# Fitting a minibinder to a redoxin family protein

The surface covered by this 63-residue minibinder is a patch of helices and loops on a redoxin family protein from Micromonospora, where isoleucines and phenylalanines lie among polar and charged side chains.

Target sequence: MARQIPPIDVQRWVNSPPLTPDALHGRVVLVDIWEYTCINWIRTAPYVKAWHRDYTDLGLTVVGVHAPEFEFGRHAENIDRAIRDHGLTYPIALDNNFTFWRALGNDAWPAKYLFDADGRFVDRWVGEGDYERVESEIRRLLGDQGAGHAAAAGQPRGVGVRHDGGAQLRRHHAGDLPRRRPGGAGLVQRGR

Starting binder: MEETFKEIENYLKEAFNDEPYKLEREKSENSIKLIFAFDDLEVFVEIEKKGKDDLVFMKAEER

In silico complex, binder last:
Amino acid sequence: MARQIPPIDVQRWVNSPPLTPDALHGRVVLVDIWEYTCINWIRTAPYVKAWHRDYTDLGLTVVGVHAPEFEFGRHAENIDRAIRDHGLTYPIALDNNFTFWRALGNDAWPAKYLFDADGRFVDRWVGEGDYERVESEIRRLLGDQGAGHAAAAGQPRGVGVRHDGGAQLRRHHAGDLPRRRPGGAGLVQRGR
Amino acid sequence: MEETFKEIENYLKEAFNDEPYKLEREKSENSIKLIFAFDDLEVFVEIEKKGKDDLVFMKAEER
């Protein structure tokens, strides 16, 4: 696994200009490795969207990195529509060549990688679930930066809990599905 | 389009660990529309033929 966030060297960005190391420096970075037909990612998306909404002004940068499972997922029109349909407003990189995927040493969808303000790897999570732990680590790192953390501590009720994904997702999913890792087996880079 | 449908269906079967589902399918000259109804999710898929490539749209809604 990468000790530092690798350059996100892709040909196409959506919702932002290319994010260089300078643009990311000083910010906590959550990388969301996703694929738009991945059911586990679809269940994860509400939480990632909420973290982007609630923590961007406090120093978090969410970056979605799309890597296709199927040949049709390499078609930018499909990804552009998926971005609109899911209401994704954070920066998205299209990693059709798996360059960033390999640089991270990633092997599954969905996967979240957290990097601190110096670009150092902190932790990763594969599959859906672990949302409270992910958010706790984000908040800890934002507090380590010292900026505004005390003020934000009083505001987080809307993060991941109030959105229709939080409690409702747990109830609708019968308490999350950690034993169902559909993308894992089918995500061996080329099997599909 | 039919090959793409089979790829998606096979993926969803694996994704839901062979959970039973109901499939509604509507095919036209250049498109296939699908609804996969699982216990907790409905998965909506549209496949459109565009030249050599299929355009594929997917979303899911909680039930």
């Amino acid at each position: 696994m990468a000790r530092q966030i690798p350059p996100i060297d892709v040909q196409r960005w959506v919702n932002s200009p290319p994010l260089t190391p300078d643009a990311l420096h000083g910010r906590v970075v959550l990388v969301d490795i996703w694929e738009y037909t991945c059911i586990n990612w679809i269940r994860t998306a509400p939480y990632v969207k909420a973290w982007h909404r609630d923590y961007t002004d406090l120093g978090l940068t969410v970056v979605g990195v799309h890597a296709p499972e199927f040949e049709f997922g390499r078609h930018a029109e499909n990804i552009d529509r998926a971005i609109r349909d899911h209401g994704l407003t954070y920066p998205i990189a299209l990693d059709n060549n798996f360059t960033f995927w390999r640089a991270l040493g990633n092997d599954a969808w969905p996967a979240k990688y957290l990097f601190d303000a110096d670009g150092r790897f902190v932790d990763r999570w594969v599959g859906e679930g672990d949302y409270e732990r992910v958010e706790s680590e984000i908040r800890r790192l934002l507090g380590d930066q010292g900026a505004g953390h005390a003020a934000a501590a009083g505001q987080p009720r809307g993060v991941g809990v109030r959105h229709d994904g939080g409690a409702q997702l747990r109830r609708h999913h019968a308490g999350d599905l950690p034993r169902r890792r559909p993308g894992g087996a089918g995500l061996v880079q080329r099997g599909r | 389009m039919e090959e793409t449908f089979k790829e998606i269906e096979n993926y969803l079967k694996e994704a839901f660990n062979d959970e039973p589902y109901k499939l509604e399918r509507e095919k036209s000259e250049n498109s296939i529309k699908l609804i996969f109804a699982f216990d907790d999710l409905e998965v909506f898929v549209e496949i459109e033929k565009k030249g050599k490539d299929d355009l594929v749209f997917m979303k899911a809604e909680e039930r």

The binder's first helix lies against target I39, F70 and F72. Its third and fourth strands reach target residues including T37, I42, E77 and R81.

All structures and outcomes here come from computed predictions of the interface, not from measurements of affinity. Each design makes one swap in the incumbent, the best binder so far, and is compared with it.

## The helix beside target I39

The first design, L12I, alters a helix leucine that rests against target I39. It scores below the incumbent. The isoleucine finds no stable partner, the binder shifts, and its Y11 loses a hydrogen bond to the backbone of target I39. Branching nearer the backbone probably suits this helical site less well.

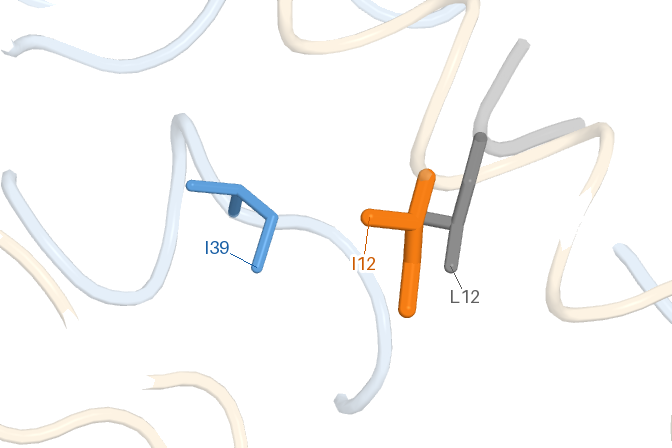
L12I near target I39, with the old side chain gray, the new one orange and the target residue blue. These views use one predicted model apiece and draw its polar contacts as dashes; the description keeps to bonds found in a majority of the models.

A turn along the helix, F16L replaces a ring that also touches target I39. Predicted binding is essentially unchanged, and the incumbent stays. Leucine makes no lasting target contact in the shifted pose, suggesting that the ring's contact contributes little.

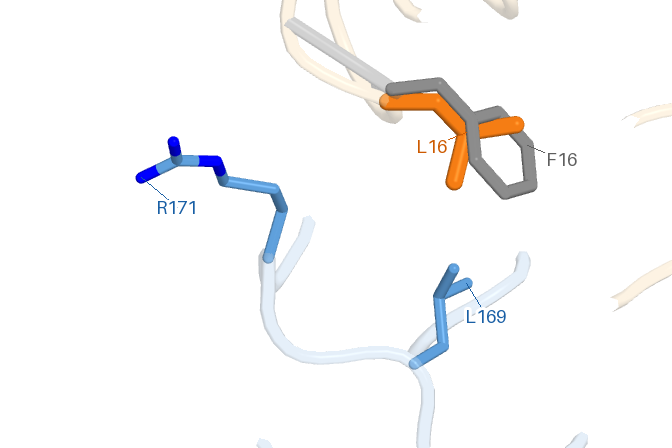
F16L with target L169 and R171, the old binder overlaid on the new pose.

## The fourth strand

L55T puts threonine in place of a strand leucine that leans on target E77. Predicted binding is far weaker. The binder can no longer be placed with confidence, so there are no reliable contacts to explain the loss. Leucine's larger nonpolar side chain may support the interface or the binder's own fold.

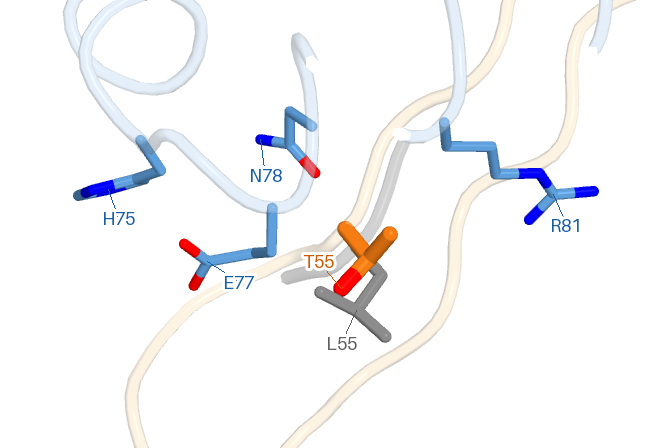
L55T with target H75, E77, N78 and R81.

Next door, V56T changes a valine that touches target F72 and forms backbone hydrogen bonds with target Y36 and N78. This design scores below the incumbent. Threonine keeps the F72 contact but loses those bonds. The binder moves, gaining salt bridges to target R43 while giving up helix contacts with target I39 and F72. Since the side chains are similar in shape, the likely problem is a hydroxyl in a nonpolar setting.

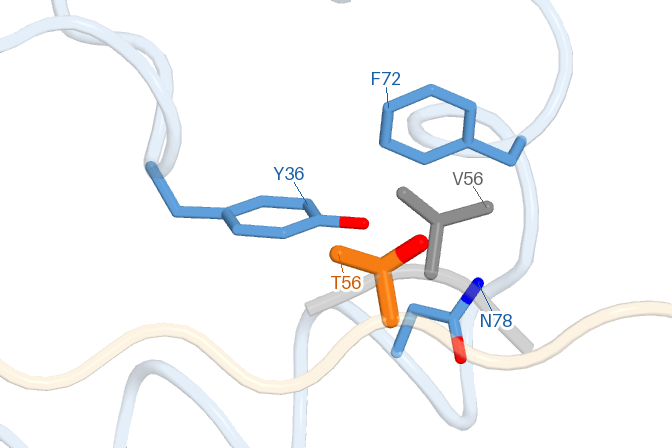
V56T with target Y36, F72 and N78.

## Around target T37, I39 and I42

F16I revisits the helix phenylalanine lying against target I39. The design scores about level with the incumbent and is not kept. Like leucine, isoleucine has no persistent target contact, again suggesting that the ring is dispensable.

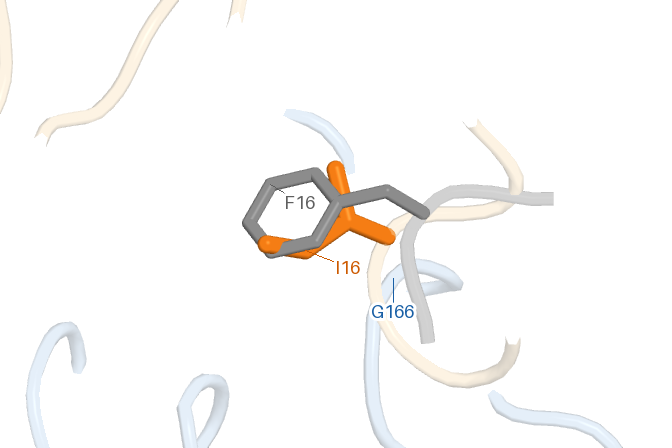
F16I with target G166, the old binder overlaid on the new pose.

Y11H exchanges the helix tyrosine that touches target I39 and F70 and hydrogen-bonds to the I39 backbone. Predicted binding is stronger, making this the incumbent. In an adjusted pose, histidine retains F70 and settles against target T37, hydrogen-bonding to its backbone and side chain. The smaller ring seems to place its polar atoms better for this loop.

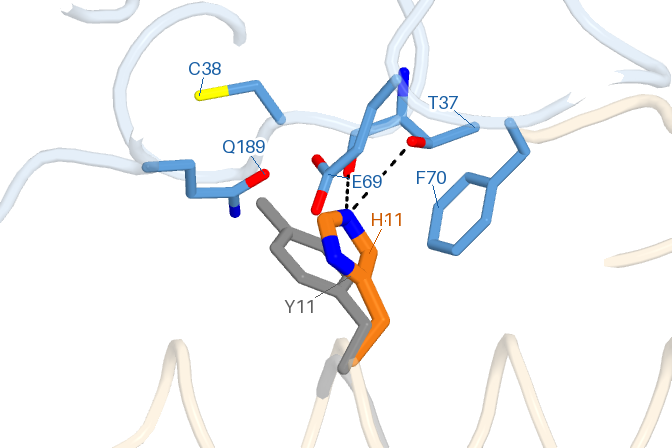
Y11H with target T37, C38, E69 and F70, the old binder overlaid on the new pose.

On the fourth strand, A60L enlarges an alanine that meets target I42. It scores above the incumbent and is carried forward. Leucine spans target I39 and I42, while binder D54 gains a backbone hydrogen bond to target N78. Covering more nonpolar surface plausibly helps seat the strand.

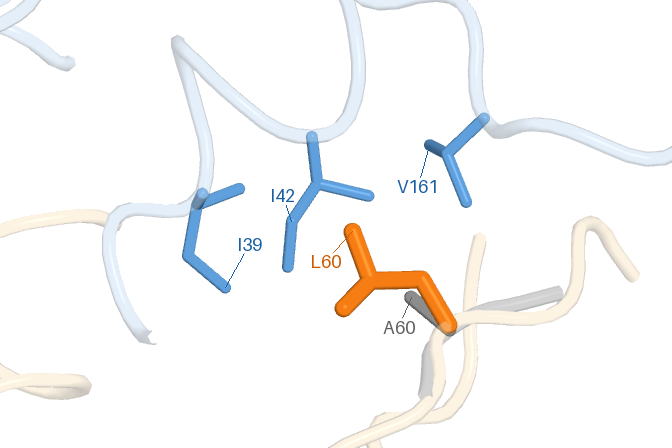
A60L with target I39, I42 and V161, the old binder overlaid on the new pose.

## From target F70 to E77

E7W replaces a helix glutamate that lies against target F70. Predicted binding weakens. Tryptophan reaches both F70 and F72 on the target, so the contacts alone do not explain the result. Its bulk may push the binder into a less favorable position.

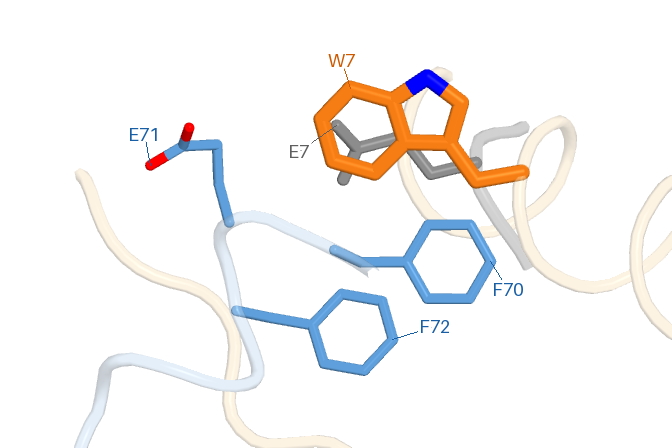
E7W with target F70, E71 and F72.

D53K reverses the charge of a fourth-strand residue touching target H75. The design scores above the incumbent, and the swap joins Y11H and A60L. Lysine keeps the H75 contact and adds a salt bridge to target E77. A positive charge probably suits this neighbor, which aspartate would tend to repel.

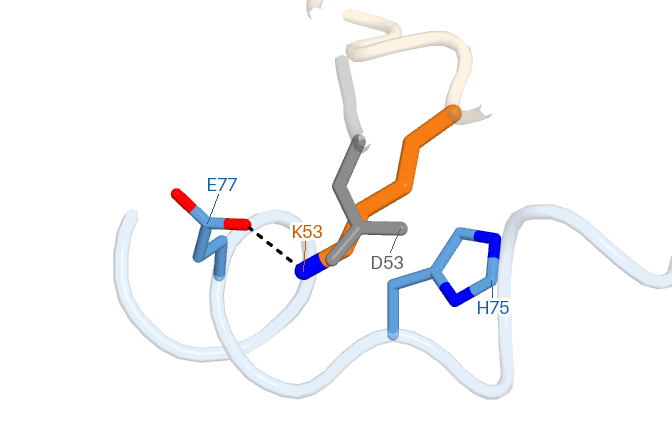
D53K with target H75 and E77.

## The strands facing target T37 and R43

M58V shortens a fourth-strand methionine in contact with target T37. It scores below the incumbent. Valine still touches T37, leaving no obvious explanation in the contacts, though flexible methionine may fit the surface more closely.

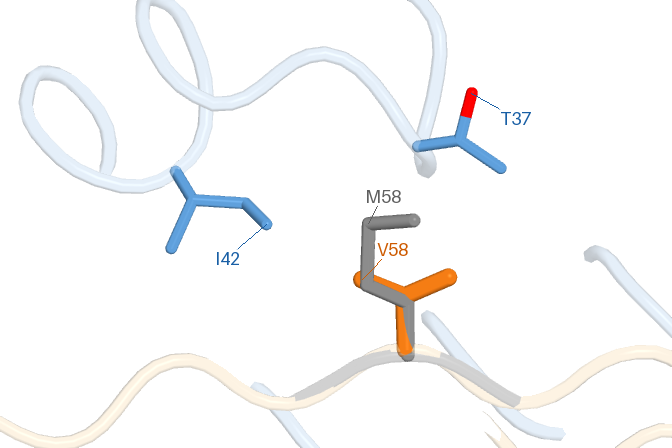
M58V with target T37 and I42, the old binder overlaid on the new pose.

In the third strand, L41E changes a leucine that only grazes target R43. Predicted binding strengthens, and this design becomes the incumbent. Glutamate forms a salt bridge with R43, and the accompanying shift brings binder A15 against target I39. The gain likely comes from turning a marginal contact into a charge pair.

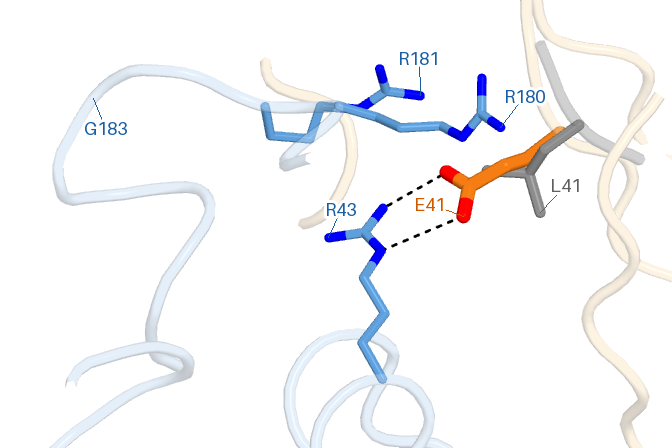
L41E with target R43, R180, R181 and G183.

## Along the helix face

A15Y puts a large ring where that alanine meets target I39. The design scores below the incumbent. Tyrosine touches target I39, N40 and R43 and hydrogen-bonds to R43, so added contacts are no guarantee of improvement. Accommodating the ring may disturb a close fit between helix and target.

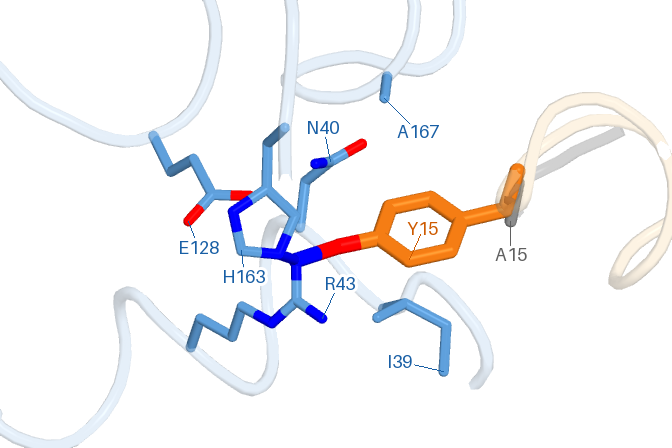
A15Y with target I39, N40 and R43 among others, the old binder overlaid on the new pose.

Near the start of the helix, T4R replaces a threonine resting on target F72. Predicted binding is much weaker. Arginine finds no steady partner, binder E7 leaves target F70, and binder H11 loses its hydrogen bonds to target T37. The long, charged side chain apparently unseats the helix well beyond its own position.

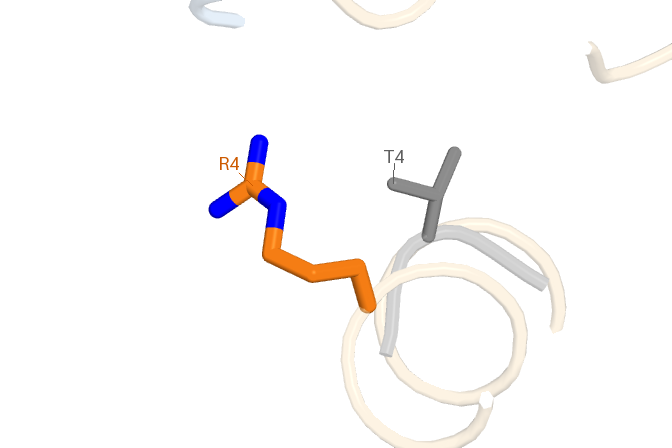
T4R, with the old binder overlaid on the new pose and no target residue near enough to draw.

F16W enlarges the helix ring that contacts target I39. Predicted binding stays about the same, so phenylalanine remains. Tryptophan also touches I39, and its extra area seems to add nothing useful.

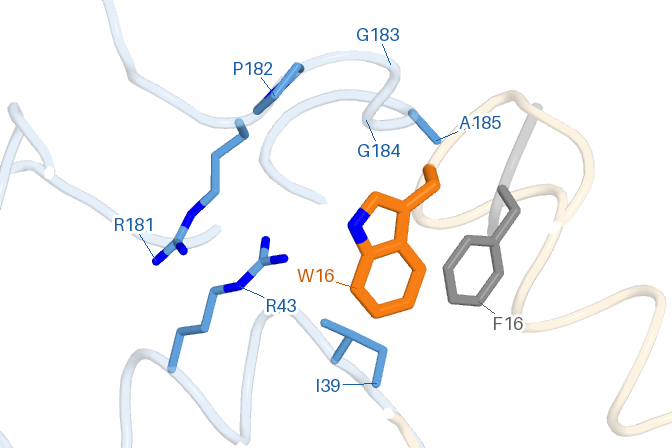
F16W with target I39, R43 and the stretch from R181 to A185.

A15V adds a branched side chain at the alanine facing target I39. This design scores far below the incumbent. Valine holds no stable target contact, binder I8 leaves target F72, and the hydrogen bonds between binder H11 and target T37 disappear. Together with A15Y, this suggests that space is tight, particularly near the backbone, where valine branches.

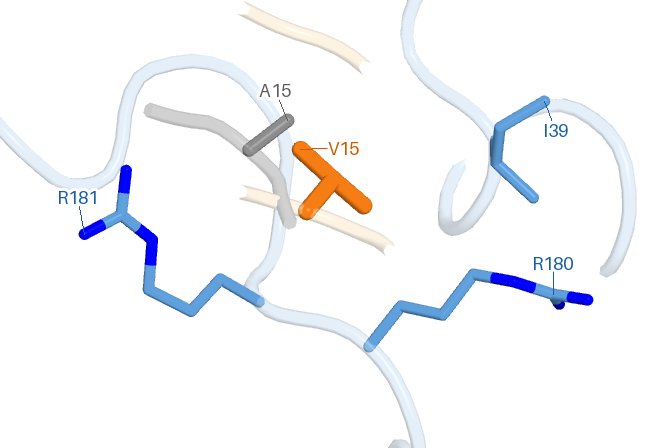
A15V with target I39, R180 and R181.

## The whole interface

The best design carries Y11H+L41E+D53K+A60L. It scores far above the starting binder, and its interface is predicted with confidence.

Final binder: MEETFKEIENHLKEAFNDEPYKLEREKSENSIKLIFAFDDEEVFVEIEKKGKKDLVFMKLEER

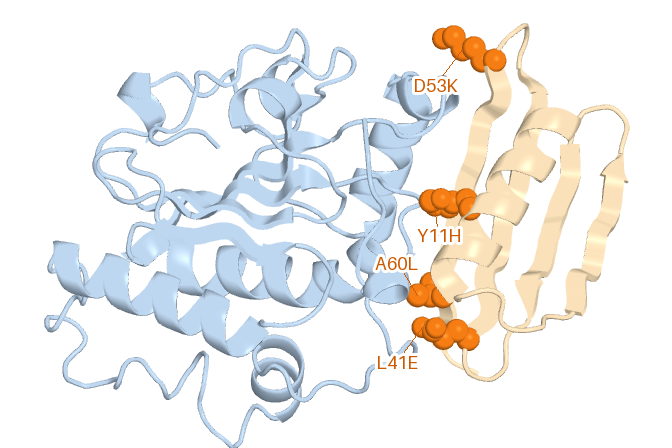
The final complex, with the target pale blue, the binder pale orange and the changed side chains as orange spheres.

On the binder's helix, the predictions favor histidine at position 11, which in the final model hydrogen-bonds to target T37 and E69. Around it, binder T4 and I8 cover target F72, binder E7 meets target F70, and binder L12 and a small A15 sit against target I39. Position 16 tolerates each hydrophobic replacement tried.

On the strands, they favor leucine at 60 across target I39 and I42, and complementary charges: glutamate at 41 for target R43 and lysine at 53 for target E77. They also favor keeping binder L55, V56 and M58, with backbone hydrogen bonds tying the fourth strand to target Y36 and N78.

The swaps they disfavor are threonine at binder positions 55 and 56, branching close to the backbone at 12, 15 and 58, and the bulky side chains tried at 4, 7 and 15, even where these touch more of the target.